# Nanobody variants against a Bacteroidales DUF4248 protein

The target was a DUF4248 domain-containing protein from Bacteroidales.

Target sequence: MKTETTATSVNPKEMPETANSTRIQTYSKSQLATLYLPHIQSASARRTLRSWIAQNTELQAALAQTGYSEKAILLTPAQVGLFFKFLGEP

Starting nanobody, numbered sequentially rather than by an antibody scheme: EVQLVESGGGLVQAGGSLRLFCAASGFTFRSYNMAWLRQAPGKRREWVAYIGSDGYTHYADSVRDRFTISRDNAKNTVSLQMNSLKPEDTAIYFCAAAEPGRGFSLGPERMYVHWGQGTQVTVSS

Predicted starting complex, target first:
């Protein structure tokens, strides 16, 4: 498969990353909430993230299969990927 | 047909107040997260305030303590009370709706799936 796209879009000669992309990696819940809500106090950002999760049953089901816990401090890259897939990328 | 219709804009002197209203129809309003954004002449559109379907609110730093967002699920409306207005608040103000269970950042326009046409607020010095 060819790896190149046209140069007139935001991504044709794109080196390792696209514009506005966030890498899937380990994040704490606070770090993830701040990616979505970067100027909001951390506790408030986490509360809003919880509300978005509560509104998204597909995400809830996917996270349940990973052993996700609201008490866990760190999220695995697999869990972060599910957030990006079902909530949308920050 | 989905509609968001803003009203309440106008000309006001610095230090004054205005209340904007946004009337929603054509979707399940109580389930949606709502926001106000604004665009000043020659500037990018910026987020101003957010209210979740659960009633929780957030404000941009530039308007914190001066603006209050609220919603009335019985009337399908969102309001923005704007106090202590400054010339820098001059902009077209847009009401916008975000789908339940979507969580992009509050700033990017891609978060919002429905938009109003905007109402002009002009603050004279």
């Amino acid at each position: 498969m060819k790896t190149e796209t046209t140069a007139t879009s935001v991504n044709p000669k794109e080196m390792p990353e696209t514009a506005n992309s966030t890498r899937i990696q380990t994040y704490s819940k606070s770090q993830l909430a701040t990616l979505y809500l970067p100027h909001i106090q951390s506790a408030s950002a986490r509360r809003t993230l919880r509300s978005w999760i509560a509104q998204n049953t597909e995400l809830q089901a996917a996270l349940a299969q990973t052993g996700y816990s609201e008490k866990a401090i760190l999220l695995t890259p697999a869990q972060v990927g599910l957030f990006f897939k079902f909530l949308g990328e920050p | 047909e989905v509609q968001l219709v803003e009203s309440g804009g106008g000309l006001v002197q610095a230090g004054g107040s205005l209340r904007l209203f946004c009337a929603a129809s054509g979707f399940t309003f109580r389930s949606y997260n709502m926001a106000w954004l604004r665009q000043a002449p020659g500037k990018r559109r910026e987020w101003v305030a957010y209210i979740g379907s659960d009633g929780y609110t957030h404000y941009a730093d530039s308007v914190r303590d001066r603006f209050t967002i609220s919603r009335d699920n019985a009337k399908n409306t969102v309001s923005l009370q704007m106090n202590s207005l400054k010339p820098e608040d001059t902009a077209i103000y847009f009401c916008a709706a975000a789908e339940p269970g979507r969580g992009f950042s509050l700033g990017p326009e891609r978060m919002y799936v429905h938009w109003g046409q905007g109402t002009q607020v002009t603050v004279s010095s």

Every structure and outcome here came from a model's prediction, and none from an experiment.

## CDR2 and CDR3

The first variant combined Y56F and R102Y. In CDR2, Y56 had hydrogen-bonded to target S44 and lain against S44 and R47, while R102 in CDR3 had only grazed target W52, F86 and L87. The substitutions reduced predicted affinity. No reliable pose emerged. Losing the hydroxyl at 56 may have mattered, but the two edits could not be separated.

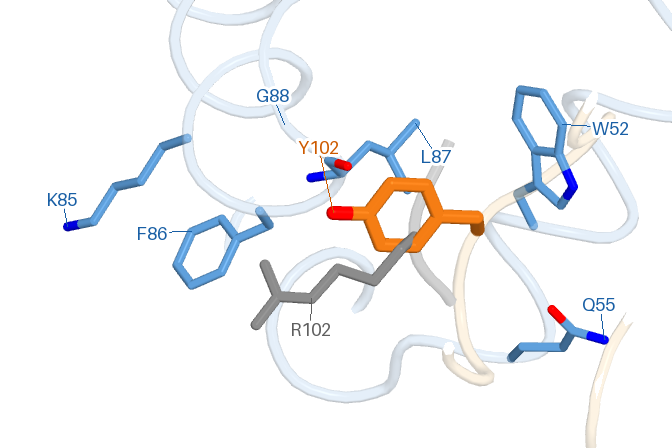
R102Y overlaid on the earlier pose, with the old side chain gray, the new one orange, and target W52, Q55, K85, F86, L87 and G88 blue. Dashes in these pictures mark polar contacts in a single prediction; the text goes by what most predictions agree on, which may be fewer bonds.

G101K replaced a CDR3 glycine whose backbone had hydrogen-bonded to target Q55 and N56. After this edit, the binder was predicted to hold on more loosely than the working design, which was still the starting sequence. Its placement was uncertain. A lysine may have crowded the close approach those backbone bonds required.

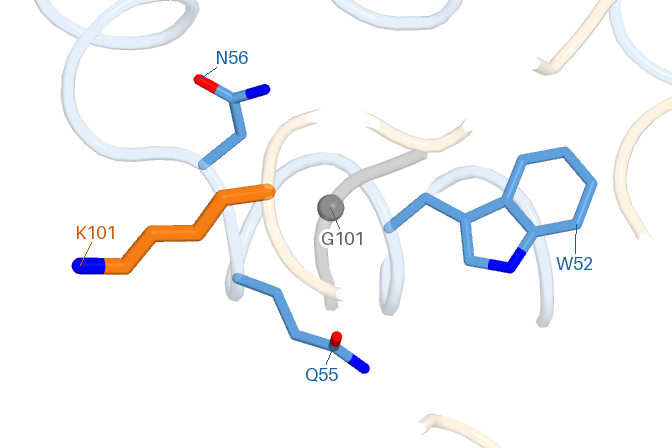
G101K beside target W52, Q55 and N56.

H58I came with P108H. Binder H58 had rested on target I40 and S44 and hydrogen-bonded to T48, whereas P108 in CDR3 had made no lasting contact. The pair likely made a far tighter binder in the model, and this variant became the working design. I58 lay against target I40 and T48, and H108 had no steady partner. Elsewhere, binder R102, F104 and M111 gained contacts with target L87, E89 and W52, respectively. Removing a rigid proline may have let CDR3 resettle, although neither edit was tested alone.

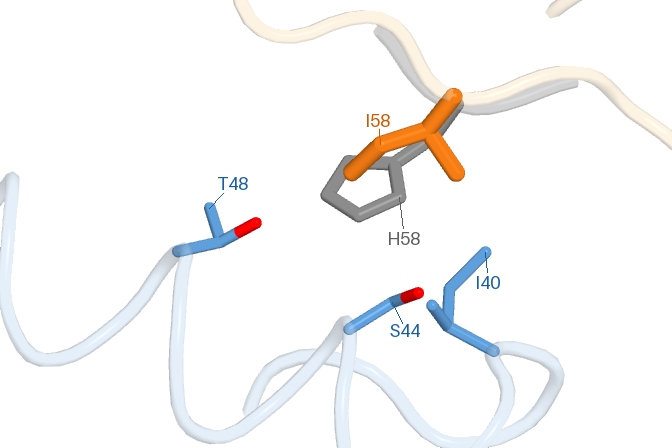
H58I beside target I40, S44 and T48.

P100A and L106A trimmed two CDR3 residues, which had touched target Q55 and L37, respectively. The substitutions sharply reduced computed affinity. The model could not place the binder with confidence. Alanine offers less nonpolar surface than leucine and less backbone restraint than proline, so either loss could have contributed.

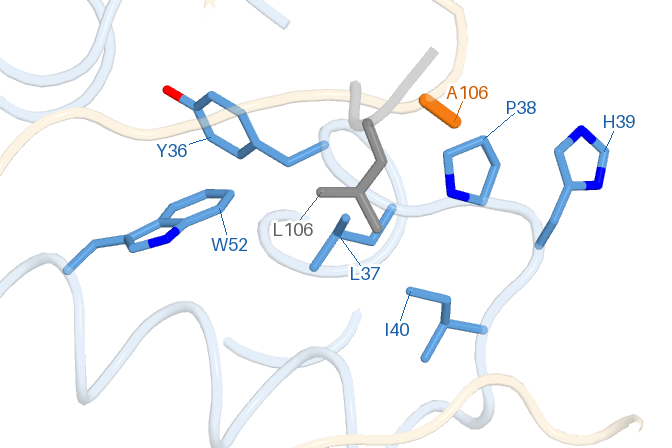
L106A among target Y36, L37, P38, H39, I40 and W52.

The next variant paired the reversal I58H with M111A. Binder I58 had contacted target I40 and T48, and M111 had leaned on target W52. After these edits, the binder was predicted to hold on more tightly than the working design, and both were carried forward. H58 recovered its original contacts, including the hydrogen bond to target T48, while A111 made no steady contact. Binder D54 gained a hydrogen bond to target S51, R102 stopped packing against target L87, and F104 moved from target E89 to W52.

Shortening residue 111 may have freed the tryptophan for an aromatic partner, though the restored histidine could also have helped. The working design now differed from the start only by P108H and M111A, so its advantage did not require isoleucine at 58.

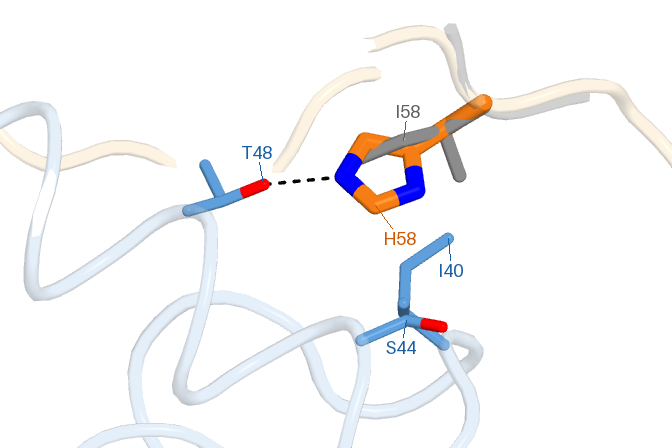
I58H beside target I40, S44 and T48.

## Backbone contacts and the target's helical face

G103F altered a glycine that had formed a backbone-to-backbone hydrogen bond with target L87. By prediction, it made a far looser binder than the working design. No dependable pose was found. Glycine fits tight spaces and adopts backbone angles that other residues resist, and either property may have supported this bond.

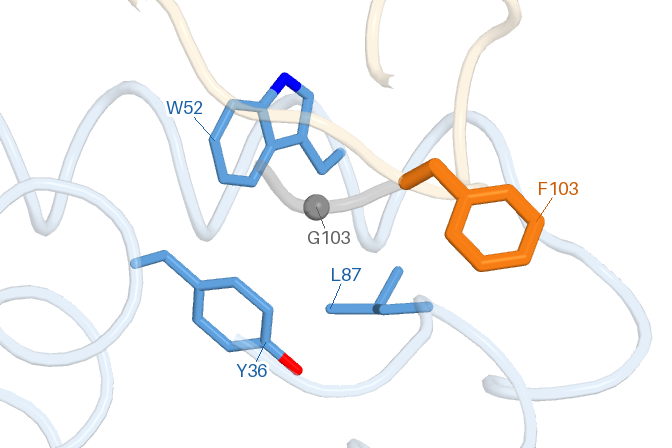
G103F overlaid on the earlier pose, near target Y36, W52 and L87.

Y56I and H58S changed two CDR2 rings. Y56 had engaged target S44 and R47, and H58 had engaged target I40, S44 and T48. The substitutions greatly reduced predicted affinity. The new contacts could not be established, but the smaller side chains plausibly gave up both packing and hydrogen bonds along the target helix.

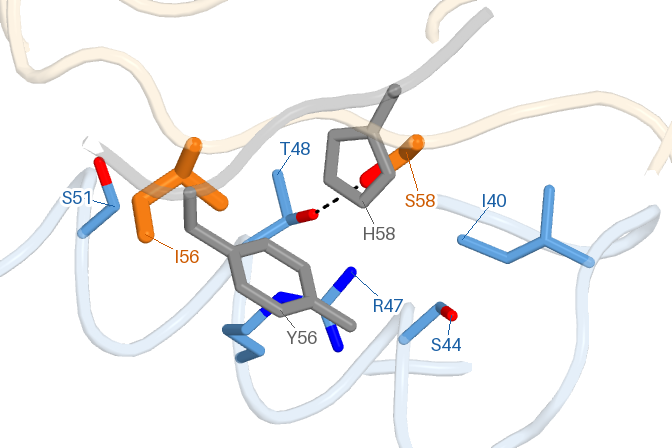
Y56I and H58S facing target I40, S44, R47, T48 and S51.

N33L was tried with S105D. In CDR1, N33 had hydrogen-bonded to target Q55, and in CDR3 the backbone of S105 had bonded to that of target Y36. After the edits, the modelled binder held on far more loosely than the working design. Its position was unresolved. Leucine cannot replace an amide's hydrogen bond, and aspartate may have been unwelcome near nonpolar target L37 and P38.

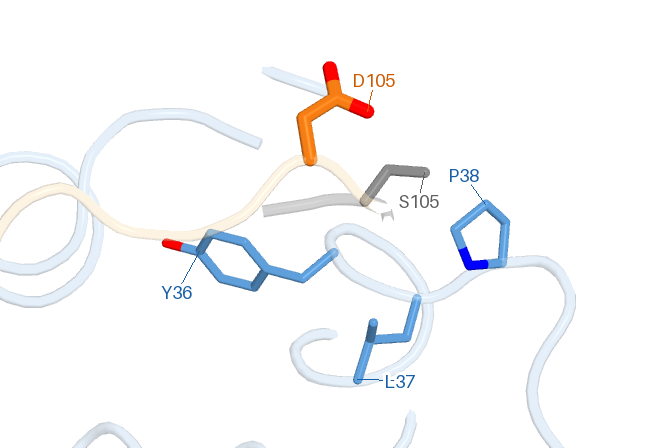
S105D overlaid on the earlier pose, near target Y36, L37 and P38.

Y56I then appeared with H58V, replacing the residues that had hydrogen-bonded to target S44 and T48. The pair was expected to make a far looser binder than the working design. I56 touched target R47 and S51, V58 touched target I40, and the backbone of binder T57 gained a bond to target R47. However, both original hydrogen bonds disappeared, as did the salt bridge from binder D54 to target R47 and the contact of binder P100 with target Q55. Nonpolar packing apparently could not make up for this polar network.

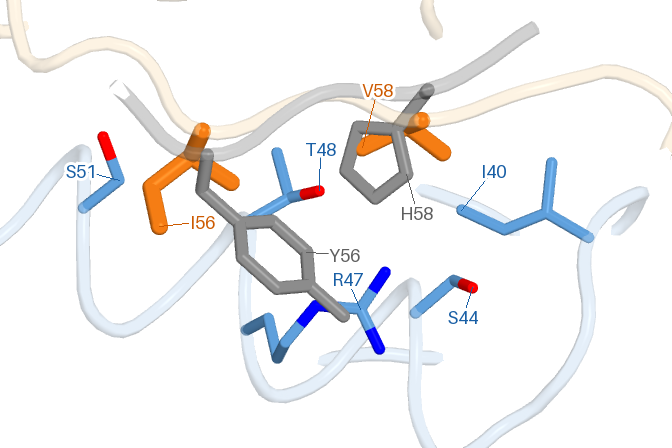
H58V and Y56I facing target I40, S44, R47, T48 and S51.

Y50N accompanied G103H. Y50 in CDR2 had covered target T48 and hydrogen-bonded to W52, while G103 had paired with the backbone of target L87. The substitutions lowered computed affinity by a wide margin. The model settled on no clear arrangement. Asparagine was probably too short to do the tyrosine's job, and histidine again put a ring where glycine had been.

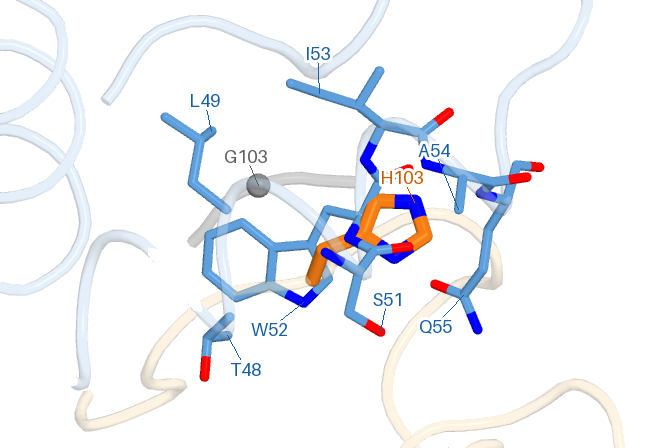
G103H overlaid on the earlier pose, with target T48, L49, S51, W52, I53, A54 and Q55.

S53L and L106R came next. Binder S53 had hydrogen-bonded to target Q55, and L106 had nestled against target L37 and I40. After these edits, the predicted hold was far looser than that of the working design. There was no trustworthy pose, but either mismatch seemed plausible: one edit removed a hydroxyl from a polar contact, and the other brought charge to a hydrophobic patch.

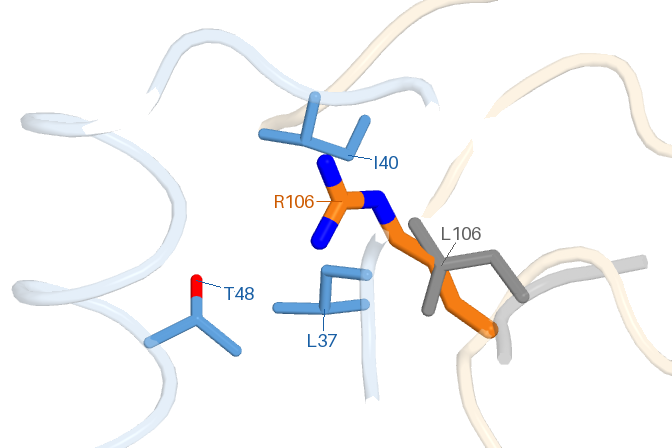
L106R overlaid on the earlier pose, near target L37, I40 and T48.

## CDR3 near target W52 and L87

R102G removed a side chain that, in the working design, had hydrogen-bonded to the backbone of target L87. This edit alone likely made a far looser binder, according to the model. The complex was poorly defined. Losing the arginine's bond, or adding flexibility with three consecutive glycines, could have unsettled the loop.

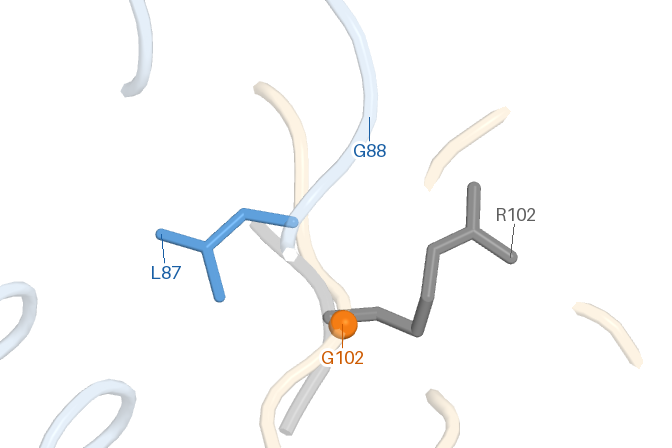
R102G beside target L87 and G88.

G103P returned to the glycine bonded to the backbone of target L87. The substitution strongly reduced predicted affinity. No convincing pose remained. Proline lacks a backbone NH and restricts the chain's angles. Since phenylalanine had also fared badly, as had histidine in a pair, the broader inference was that this position needed glycine's size or freedom.

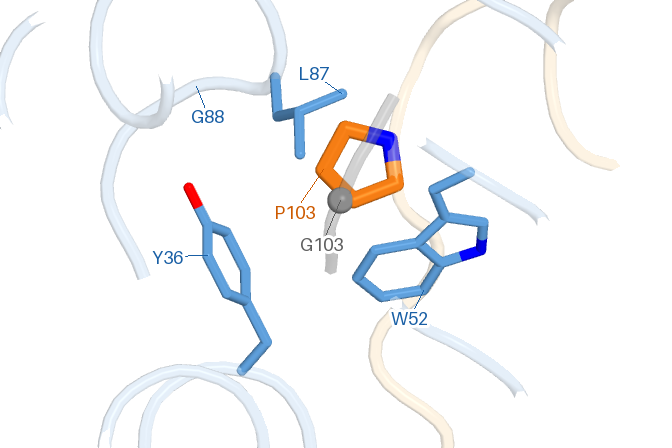
G103P among target Y36, W52, L87 and G88.

F104R replaced the ring that had rested on target W52. Afterward, the binder was predicted to hold on more loosely than the working design. R104 hydrogen-bonded to the backbone of target E89 instead. That bond apparently repaid less than the aromatic packing had provided.

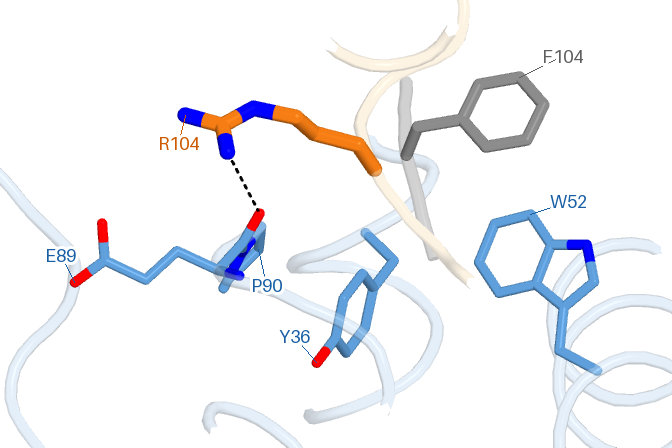
F104R among target Y36, W52, E89 and P90.

R102N and F104E changed the binder's partners for the target L87 backbone and target W52 together. In the model, they made a far looser binder than the working design. Its contacts were uncertain. Asparagine may have lacked arginine's reach, and glutamate was probably a poor match for a tryptophan ring.

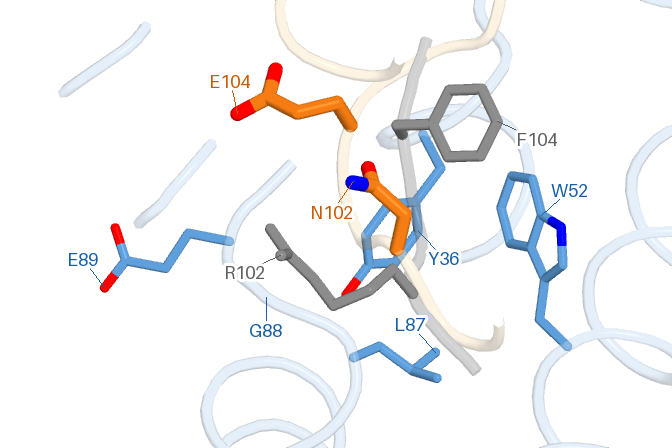
F104E and R102N overlaid on the earlier pose, near target Y36, W52, L87, G88 and E89.

## The target loop from L37 to I40

H58W and L106F enlarged two residues that had both touched target I40. H58 had also contacted target S44 and T48, and L106 had contacted target L37. The substitutions markedly reduced expected affinity. The binder could not be reliably positioned. One or both larger side chains may have overfilled the space beside this loop.

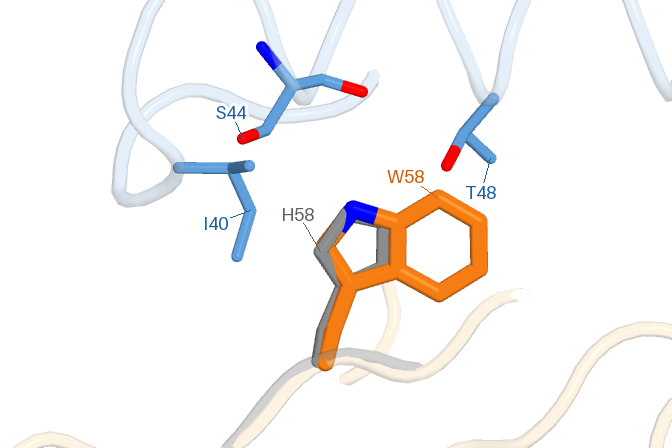
H58W overlaid on the earlier pose, near target I40, S44 and T48.

H58V was combined with F104P, replacing the histidine bonded to target T48 and the phenylalanine lying on target W52. After these edits, the computed hold was far looser than that of the working design. No clear binding geometry emerged. Valine could not supply the hydrogen bond, while proline removed an aromatic ring and may have distorted CDR3.

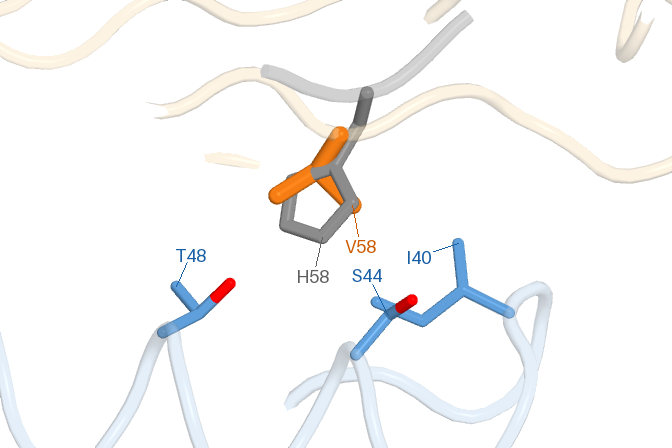
H58V beside target I40, S44 and T48.

S105M changed the serine whose backbone had bonded to that of target Y36. It likely made a tighter binder than the working design, by prediction, and was kept. M105 lay against target P38, and the backbone bond was no longer seen. A flexible, nonpolar side chain probably suited the proline ring. This reading also fitted the earlier aspartate variant, although N33L had confounded that comparison.

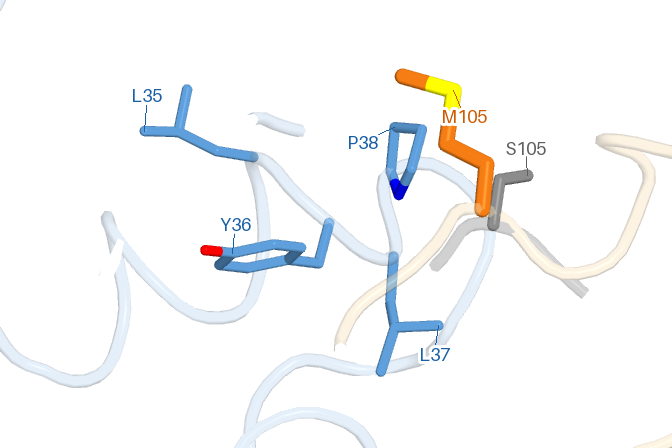
S105M beside target L35, Y36, L37 and P38.

## The whole interface

The best design carried S105M, P108H and M111A. It ranked far above the start, and its interface was predicted with confidence.

Final sequence: EVQLVESGGGLVQAGGSLRLFCAASGFTFRSYNMAWLRQAPGKRREWVAYIGSDGYTHYADSVRDRFTISRDNAKNTVSLQMNSLKPEDTAIYFCAAAEPGRGFMLGHERAYVHWGQGTQVTVSS

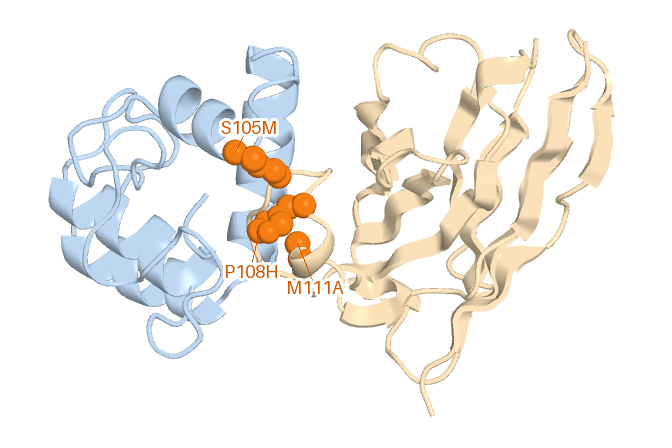
The final complex, with the target pale blue, the binder pale orange and the side chains that differ from the start as orange spheres.

Along the target's helical face, the predictions favored side chains able to hydrogen-bond. Binder Y50, Y56 and H58 combined ring packing with bonds to target W52, S44 and T48, respectively, and acidic D54 paired with target R47. Target Q55 was surrounded by the binder's small polar N33 and S53, the ring of P100, and the backbones of S31 and G101. Most of these positions were edited only in pairs or not at all, so their individual importance remained uncertain.

In CDR3, the predictions favored glycine at 101 and 103, arginine at 102, phenylalanine at 104 against target W52, and nonpolar M105 and L106 against target P38 and L37. R102 showed no steady contact in the final model, so contacts alone did not fully explain its value. H108 and A111 also lacked steady contacts, and any benefit from them was probably indirect. The predictions argued against adding side chains to the two glycines, trading the CDR2 rings for smaller residues, or placing charge at the nonpolar contacts from 104 to 106.